The target is the Thoeris protein ThsB, a TIR-like domain-containing protein from Actinomycetes.

Target sequence: MAKKVFLSFHYDGDVMRCQRIRNIGAIEEDREEVSAQKWETIKADGDQAIKNWIAKEMAGKDAVVVLVGGETASRKWVKHEIEKAWKDKVPLVGIRIHGMLDLNGNKGSYGEDPFSKVFDTDGKPLSTYIMLHNPSGPDSKAVYASIRDNFESWVGDAVKRSW

Starting antibody Fv, with VH and VL each numbered sequentially: VH: QVQLQQSGTELMRPGASVKISCKAFGYTFTGYFINWMKQRPGQGLDWIGYIYPRIGGTTNNRKFKGKATLTVDRSSSTAYMELSSLTSEDSAVYYCARANPLSQSLDYWGQGTLVTVSA VL: DIVLTQSPTYLAVSLGQRATISCRASESDPGVPIKDLHWYQQKPGQPPKLLIYRISKLQSGIPARFSGSGSRTDFTLTINPVETDDVATYYCQQFFDGQVTFGSGTKLEIK

Structure prediction before any mutation:
């Protein structure tokens, strides 16, 4: 059954990888597409406006799926999205996407685990609890196929995880 | 306000090349793709290709490989399309349009540039 | 490459009635349905104007009498009720795997 997910990713680095993944049939819903004018207004109102938008878009989602490329772990808003999901007990799962080609035909870099950058109240990194899948495949097509074929199972397992 | 302003009408001879500009206003130029379309009189829309200004990456429709070259000048927020080896089949209105990077919905279009190729 | 076939090519509808325009995609991967399908209106001498994006989402500033529906390979634009301002040519457009395709177009006229 398709799942309503919030896709967390590094926009500038991974937008084409995200575009391909968001069209997988196991995904029922994704981030709302806002007009350019509305988005510029949100950004101009500062960090709190961005946080409010994230909270609105994450509300009612079955899971947060972090798409991990080379620079994902260093992105301020990716970290915030992970922290928000954890606080609100929204299931979290990661999928490495660096094996897929970008618009210029290049694979991405193997990035740091973004869940290792966020900690629970006991000081344990969230990487202790949250699966970060590394899809198998020798090329971009194989990596994408692995994600497509496993997406429903990986999200389903994350939803079942006890808190 | 978001606007795309294209260069004016071009009257060209066969074998020449032409470069059409598309200047963007009112938004962050590097945040959106620029697509180019061809429309001959009384006919439908042909997608030529797109460019993502942030990284300079392009994708072209195979029909236009070797015909159209897409570039950007980030400092002037301007996209360009160069058409080479013009023939009468290249006579058309050419549009640029801004696209959402995830969906490629084309929410703002330039006014169009008429290119006429005649002997 | 995906080919988008629109039907009918020409459509004549009485004022106040419903117009239905179909867009069919030539291919659909069972695990990757077409979701990025958009609709445009074009009046003579003007650039196209976005009406509907991602199958069913209404673009800002577009009247609610325009709606989109469909799944996988079969998509529909509905105009209800049709008004005189709707005389135009309508195009569907898809984006899949890095490629953009436009439909063949449907010209709407008032009876």
């Amino acid at each position: 059954m398709a799942k309503k997910v919030f896709l967390s990713f590094h926009y500038d680095g991974d937008v084409m990888r995200c575009q391909r993944i968001r069209n997988i049939g196991a995904i029922e819903e994704d981030r709302e597409e806002v007009s350019a004018q509305k988005w510029e207004t949100i950004k101009a109102d500062g960090d709190q406006a961005i946080k409010n938008w994230i909270a609105k878009e994450m509300a009612g989602k079955d899971a947060v799926v972090v798409l991990v490329g080379g620079e994902t772990a260093s992105r301020k808003w990716v970290k915030h999205e992970i922290e928000k999901a954890w606080k609100d007990k929204v299931p979290l799962v990661g999928i490495r996407i660096h094996g897929m080609l970008d618009l210029n035909g290049n694979k991405g870099s193997y990035g740091e685990d973004p869940f290792s950058k966020v900690f629970d109240t006991d000081g344990k990194p969230l990487s202790t609890y949250i699966m970060l899948h590394n899809p198998s495949g020798p090329d971009s097509k194989a990596v994408y196929a692995s994600i497509r074929d496993n997406f429903e199972s990986w999200v389903g397992d994350a939803v079942k995880r006890s808190w | 306000q978001v606007q795309l302003q294209q260069s004016g009408t071009e009257l060209m001879r066969p074998g020449a090349s032409v470069k059409i500009s598309c200047k963007a206003f009112g938004y962050t130029f590097t945040g959106y793709f620029i697509n180019w379309m061809k429309q001959r009189p009384g006919q439908g829309l042909d997608w030529i290709g797109y460019i993502y200004p942030r990284i300079g990456g392009t994708t072209n429709n195979r029909k236009f490989k070797g015909k159209a070259t897409l570039t950007v000048d980030r400092s002037s927020s301007t996209a360009y399309m160069e058409l080479s080896s013009l023939t009468s089949e290249d006579s058309a209105v050419y549009y640029c349009a801004r696209a959402n990077p995830l969906s490629q919905s084309l929410d703002y279009w330039g006014q169009g540039t008429l290119v006429t190729v005649s002997a | 490459d995906i080919v988008l076939t629109q039907s009918p090519t020409y459509l004549a509808v009485s004022l106040g009635q419903r117009a239905t325009i179909s867009c069919r995609a030539s291919e659909s991967d069972p695990g990757v349905p077409i979701k990025d399908l958009h609709w445009y209106q074009q009046k003579p001498g003007q650039p196209p104007k976005l009406l509907i994006y991602r199958i069913s989402k209404l673009q800002s500033g577009i009247p609610a009498r325009f709606s989109g529906s469909g799944s996988r390979t079969d998509f529909t634009l509905t105009i209800n009720p049709v008004e005189t301002d709707d005389v135009a040519t309508y195009y569907c457009q898809q984006f899949f795997d890095g490629q953009v395709t436009f439909g063949s177009g449907t010209k709407l006229e008032i009876k």

The structures are computed, and every change in binding reflects a prediction model's assessment of the interface, not a measurement.

What happens when VH Y52F is paired with VH L102R? Tyr52 rests on target Val15, while Leu102, in CDR-H3, nestles among target Phe9, Val15, Cys18, Gln19 and Arg22.

Result: The calculation strongly disfavors this mutant and finds no reliable binding pose. A charge in that largely hydrophobic pocket is a plausible cause, though Y52F may contribute.

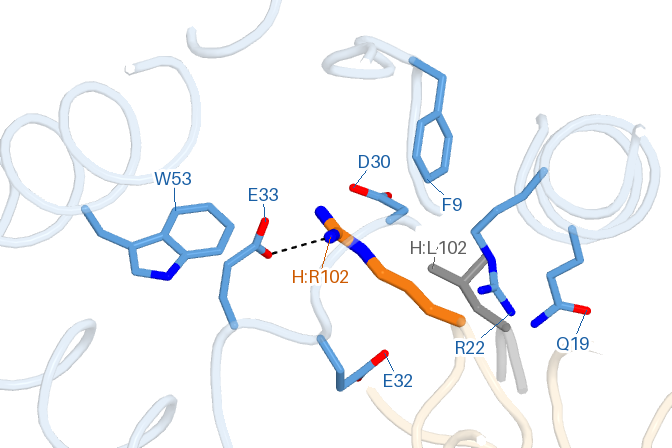
VH L102R near target Phe9, Gln19, Arg22 and Glu33, with the old side chain gray, the new one orange and target residues blue. Here and below, any dashes link polar atoms that lie close in one sampled model; the description keeps to bonds found in a majority of the models.

Can two glycines take side chains, through VH G57Y and VL G31S? VH Gly57 grazes target Leu103 and Asn104, and VL Gly31 hydrogen-bonds to target Gly25, backbone to backbone.

Result: Predicted affinity falls. Tyr57 packs against Leu103 and Ser31 keeps the backbone bond, but VH Thr28 loses its hydrogen bond to target Glu40. Neither substitution can be blamed individually.

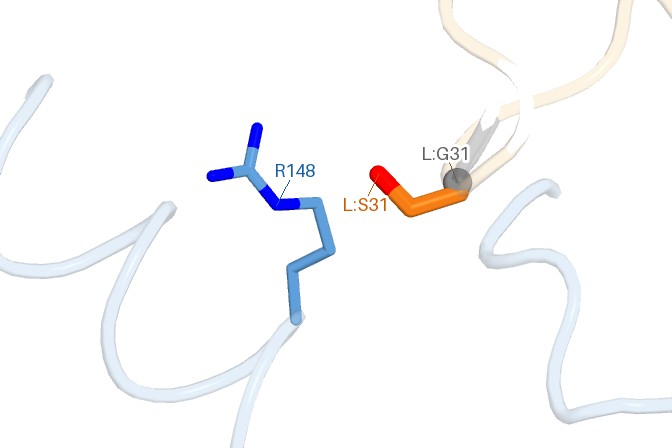
VL G31S beside target Arg148.

What does VL V32E do? This CDR-L1 valine lies against target Asn23 and Arg148.

Result: It is predicted to strengthen binding, and the mutant becomes the parent. Glu32 forms salt bridges with target Arg20 and Arg148 and a hydrogen bond with Tyr144. A carboxylate probably suits this basic patch because it pairs with charges that valine could only sit beside.

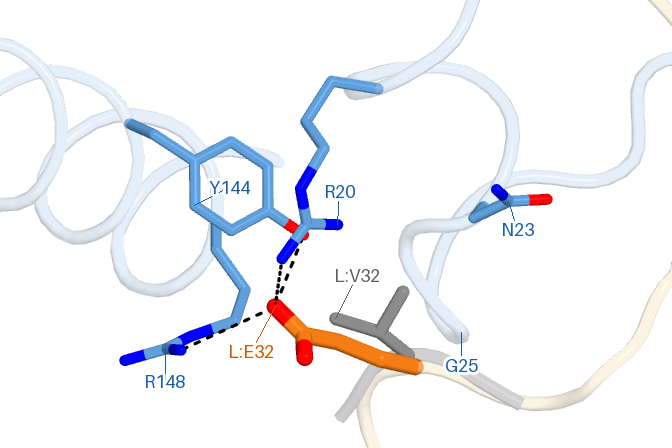
VL V32E with target Arg20, Asn23, Tyr144 and Arg148.

How does VH G57L fare alongside VL D36N? Gly57 makes only glancing contact with the target, whereas Asp36 has a salt bridge to target Arg22.

Result: The pair is predicted to bind more weakly. Leu57 reaches target Met16, but neutral Asn36 gives up the salt bridge and just skims target Asn23. Either change could be responsible.

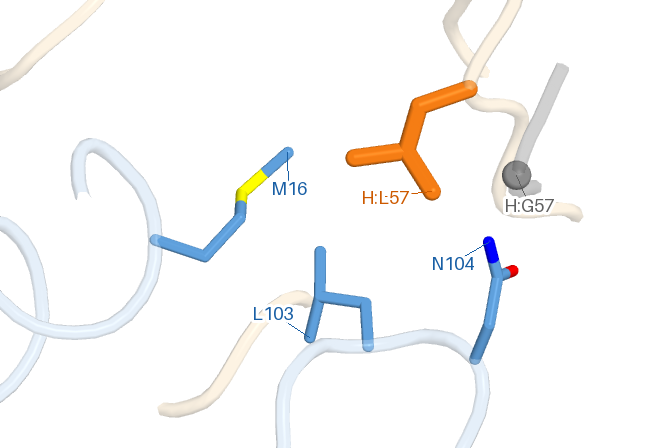
VH G57L with target Met16, Leu103 and Asn104.

What about VH L102R by itself? In the parent, Leu102 sits against target Phe9, Val15, Cys18 and Arg22, and its backbone hydrogen-bonds to Arg22.

Result: Predicted affinity falls sharply. Arg102 keeps the backbone bond but trades Phe9, Val15 and Cys18 for target Tyr11, and comes close to target Arg31. Lost hydrophobic packing and charge repulsion are the likely costs, and this substitution could account for the first mutant's outcome.

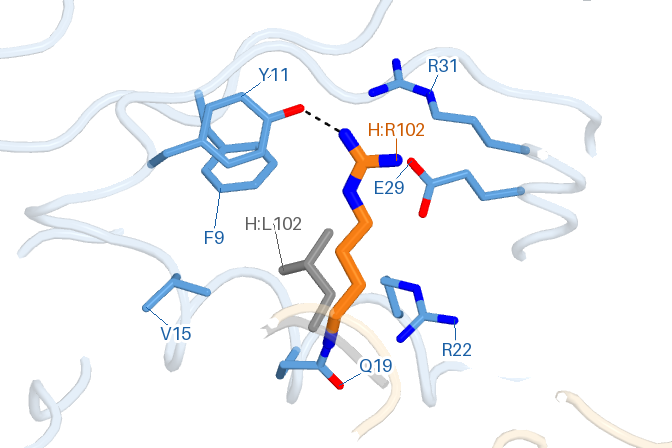
VH L102R with target Phe9, Tyr11, Val15, Arg22 and Arg31.

And VH G57L alone? The CDR-H2 glycine sits at the fringe of target Leu103 and Asn104.

Result: The calculation disfavors it, although Leu57 packs against Leu103 and VH Thr28 gains a hydrogen bond to target Lys43. The contacts do not explain this. Since leucine carries a penalty alone, the cost of VL D36N in the earlier pair remains uncertain.

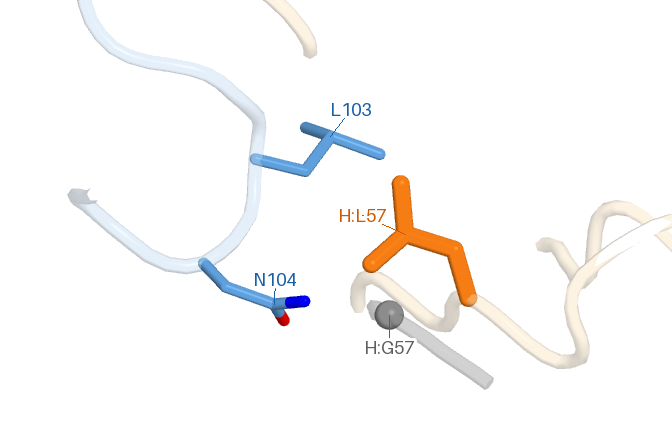
VH G57L beside target Leu103 and Asn104.

What follows from combining VH F33L with VL P33E? VH Phe33 lightly brushes target Gln19 and Leu103, and VL Pro33 leans on target Gly25.

Result: This is predicted to be very damaging, and the model cannot place the antibody with confidence. Without a dependable structure, the effects of the lost aromatic ring and the added charge cannot be separated.

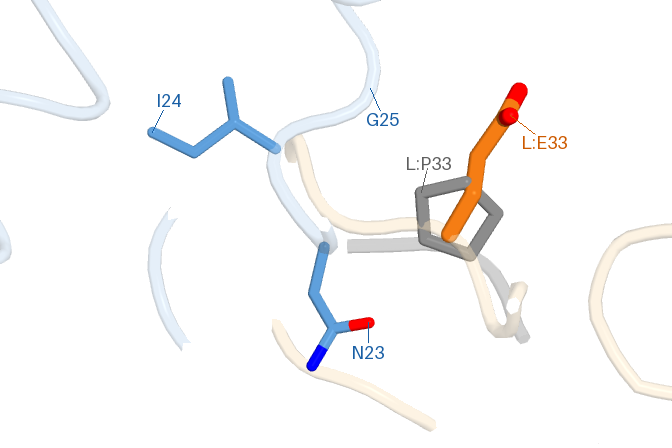
VL P33E near target Asn23, Ile24 and Gly25.

How does tryptophan behave at the edge of the interface, in VH G57W? It replaces the glycine that hardly reaches target Leu103 and Asn104.

Result: The mutant is predicted to weaken binding, even though Trp57 contacts Met16, Leu103 and Asn104 and hydrogen-bonds to the last. Tyrosine, leucine and tryptophan all add contact here without benefit, so perhaps the loop needs glycine's backbone freedom or small size.

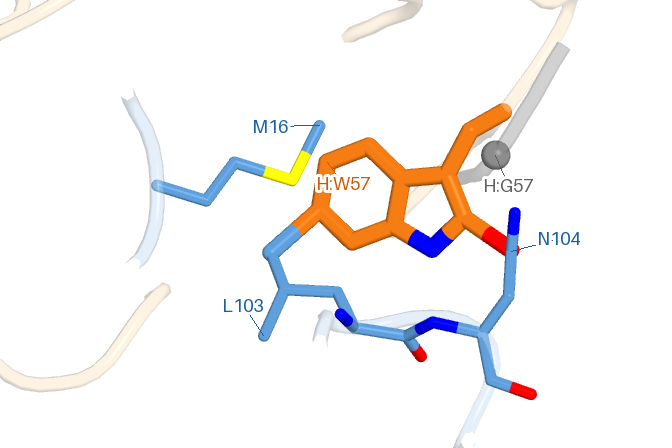
VH G57W with target Met16, Leu103 and Asn104.

What is the effect of a larger ring in CDR-L3, with VL F95W? Phe95 rests against target Gln19.

Result: Predicted affinity falls. Trp95 still meets Gln19, but VL Lys35 and Asp36 lose their bonds to target Arg22, and VH Pro101 loses its backbone hydrogen bond to Gln19. Despite new hydrogen bonds elsewhere, the extra bulk seems to unsettle this central polar network.

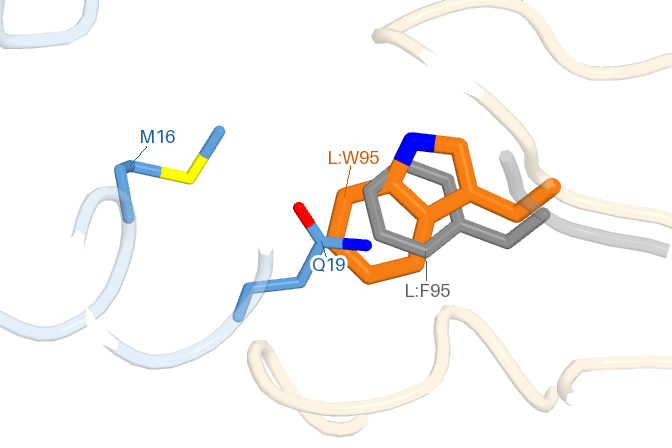
VL F95W beside target Met16 and Gln19.

What if VL E32R comes with VL Y53S? Glu32 engages target Arg20, Arg148 and Tyr144, while framework Tyr53 packs against target Glu33 and hydrogen-bonds to its backbone.

Result: The mutant is predicted to bind far more weakly. Ser53 hydrogen-bonds to Glu33, but Arg32 retains only packing with Tyr144. Reversing the charge beside the target's arginines probably does much of the harm, though the missing tyrosine ring may matter too.

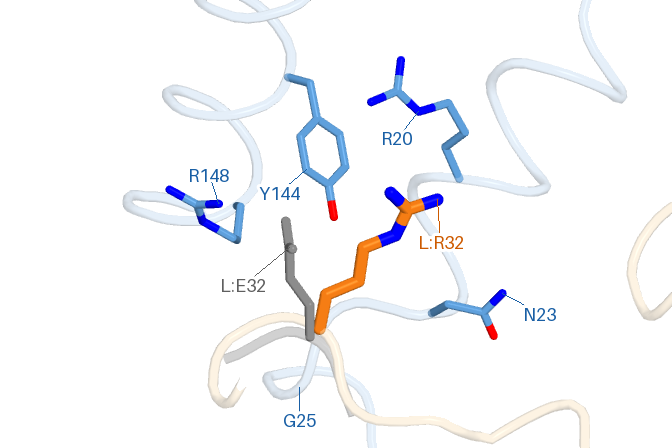
VL E32R with target Arg20, Tyr144 and Arg148.

How do VH N100M and VL G31R work together? Asn100, in CDR-H3, touches target Glu33, and Gly31 holds target Gly25 through its backbone.

Result: The calculation favors the pair, which forms the new parent. Met100 extends across target Glu33 and Ser35, and neighboring VH Leu102 gains packing and a backbone hydrogen bond with Glu33. Arg31 keeps the Gly25 bond and forms a salt bridge with target Asp149, which may offset its closeness to target Arg148. Either substitution, or both, could supply the gain.

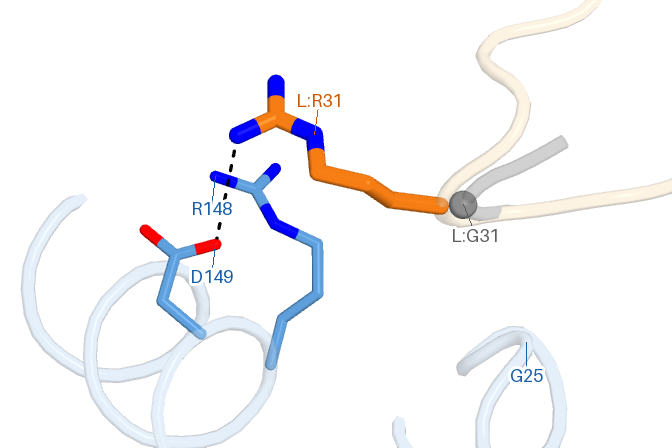
VL G31R with target Gly25, Arg148 and Asp149.

What comes of VH Y32D plus VL P33L? In CDR-H1, Tyr32 packs against and hydrogen-bonds to target Ser35, while VL Pro33 lies on target Gly25.

Result: Predicted affinity rises, and both substitutions are carried forward. VH Asp32 contacts target Ala36, and VL Leu33 makes a backbone hydrogen bond with target Asn23. VH Met100 also reaches target Val34, and VL Asp29 pairs with Arg148. Replacing proline frees a backbone NH, a plausible advantage, although neither change is tested alone.

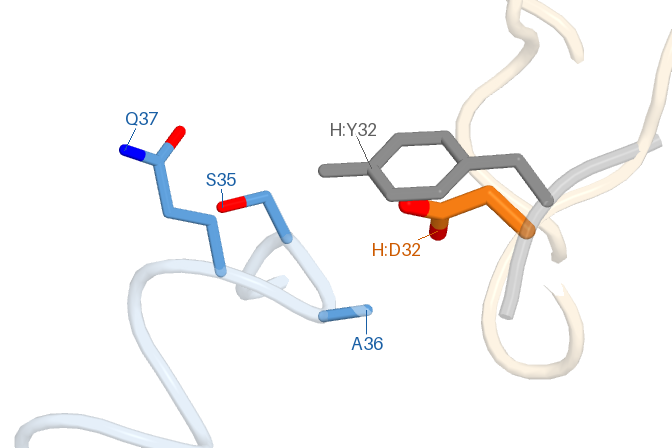
VH Y32D with target Ser35, Ala36 and Gln37.

Does side-chain shape matter in VL L33V? Leu33 binds target Asn23 through its backbone.

Result: Valine is predicted to be tolerated, with essentially no change, so the parent keeps leucine. Val33 preserves the hydrogen bond and also touches target Gly25. For these two hydrophobic residues, the backbone seems to matter more than the shape.

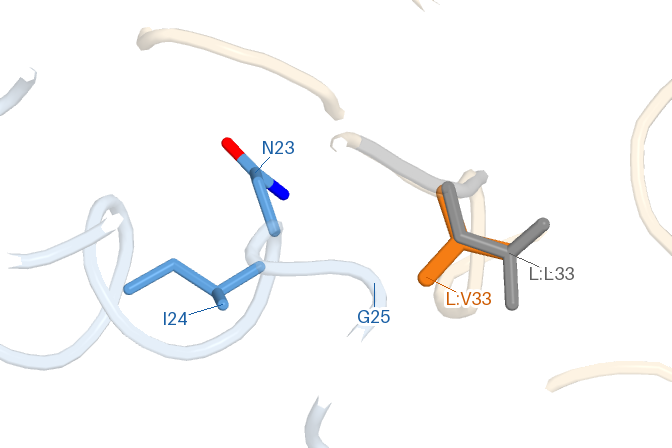
VL L33V with target Asn23, Ile24 and Gly25.

Can an acid move between chains, through VH Q104D and VL D36T? Gln104 scarcely touches target Gln19, and Asp36 pairs with target Arg22.

Result: The calculation heavily disfavors the exchange. Asp104 finds no stable partner on the target, Thr36 only grazes Asn23, and VH Pro101 loses its bond to Gln19. Leaving Arg22 without this salt bridge is a likely cost, though the new aspartate may add its own.

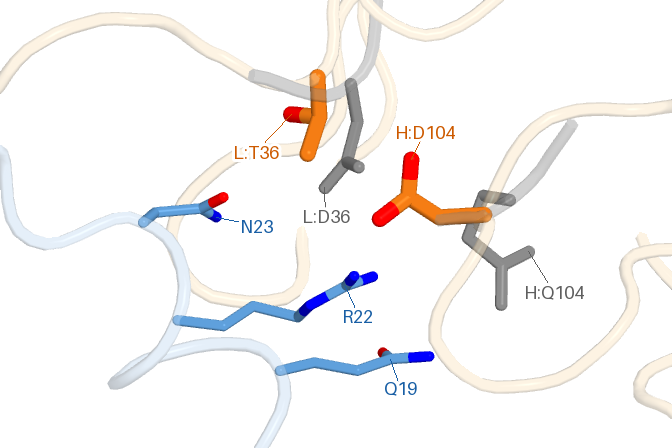
VL D36T and VH Q104D with target Gln19, Arg22 and Asn23.

What happens when VH M100Y accompanies a return to valine, VL E32V? Met100 lies along target Glu33, Val34 and Ser35, and Glu32 binds target Arg20, Arg148 and Tyr144.

Result: Predicted affinity drops steeply. Tyr100 covers the same stretch as methionine, but Val32 contacts only target Asn23. The lost salt bridges fit the earlier advantage of glutamate over valine, though tyrosine may share the blame.

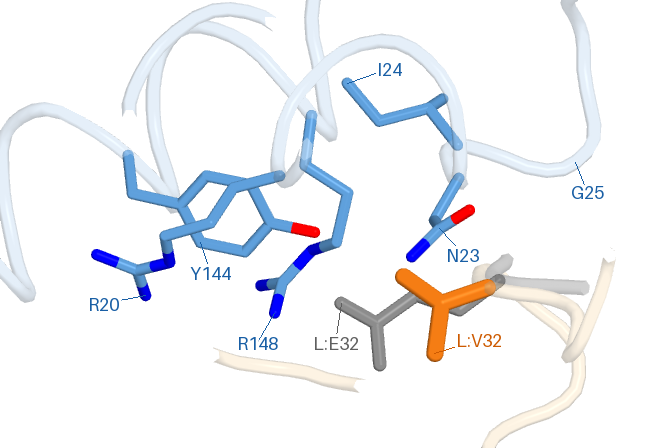
VL E32V with target Arg20, Asn23, Tyr144 and Arg148.

What does an aromatic ring do in CDR-H1, with VH G31F? This glycine is only just in contact with target Tyr11 and Ala36.

Result: The calculation rates the mutant about level with the parent, which stays. Phe31 packs against target Ala36 and Trp39, and VH Tyr27 also reaches Ala36. There appears to be room here, but filling it brings no clear gain.

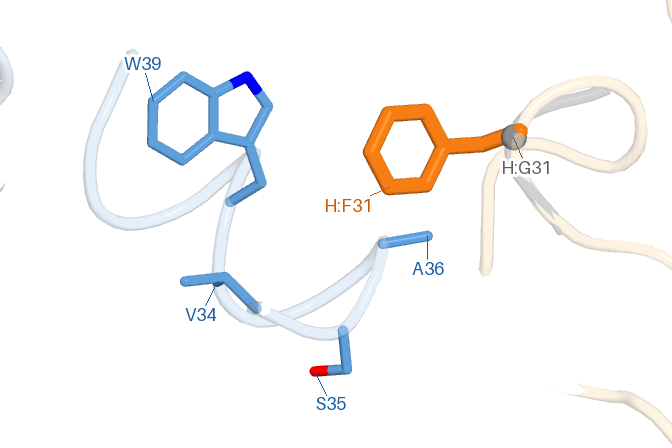
VH G31F with target Ser35, Ala36 and Trp39.

How does the interface respond to VH M100V with VL F96L? Met100 spans target Glu33 through Ser35, and Phe96 rests on target Asn23.

Result: The pair is predicted to weaken binding greatly. Leu96 still meets Asn23, but Val100 reaches only Glu33. VH Leu102 loses its hold on Glu33, and VL Asp29 its salt bridge to Arg148. Valine may be too short for this loop, though F96L could also contribute.

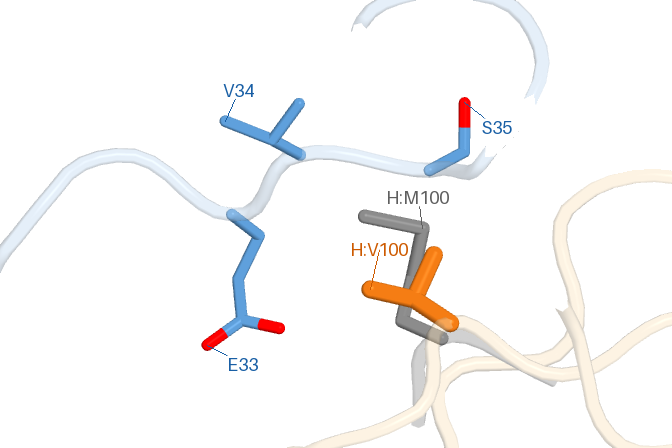
VH M100V with target Glu33, Val34 and Ser35.

The best design carries VH Y32D and N100M with VL G31R, V32E and P33L. It has a confidently modelled interface and is predicted to bind far more tightly than the starting antibody.

Final sequence: VH: QVQLQQSGTELMRPGASVKISCKAFGYTFTGDFINWMKQRPGQGLDWIGYIYPRIGGTTNNRKFKGKATLTVDRSSSTAYMELSSLTSEDSAVYYCARAMPLSQSLDYWGQGTLVTVSA VL: DIVLTQSPTYLAVSLGQRATISCRASESDPRELIKDLHWYQQKPGQPPKLLIYRISKLQSGIPARFSGSGSRTDFTLTINPVETDDVATYYCQQFFDGQVTFGSGTKLEIK

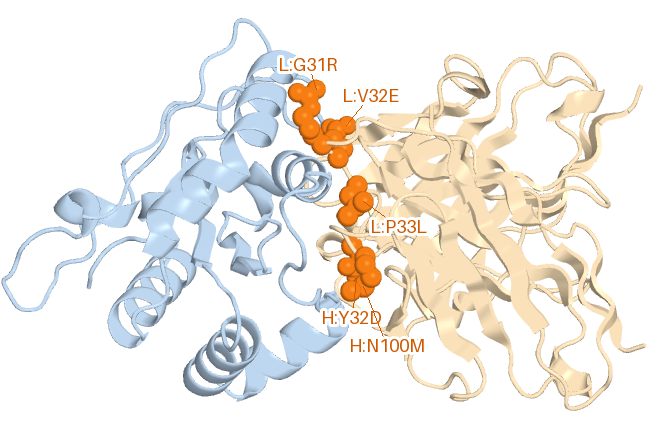
The final complex, with the target pale blue, the binder pale orange and side chains that differ from the start as orange spheres.

Against this target, the predictions favor a hydrophobic anchor surrounded by matched charges. Leucine at VH 102 fills the pocket formed by target Phe9, Cys18 and Arg22. Glutamate at VL 32, facing target Arg20 and Arg148, is the only gain traced to a single substitution. Aspartate at VL 36, paired with target Arg22, also looks worth keeping.

With less certainty, because they arrived in pairs, the predictions favor methionine at VH 100 along target Glu33 to Ser35, arginine at VL 31 beside target Asp149, and aspartate at VH 32. At VL 33, leucine and valine serve about equally, each with a backbone bond to target Asn23.

The calculations argue against arginine at VH 102, giving up the acid at VL 32, tryptophan at VL 95 and bulky replacements for VH Gly57. Extra contact around the rim does not by itself raise predicted affinity.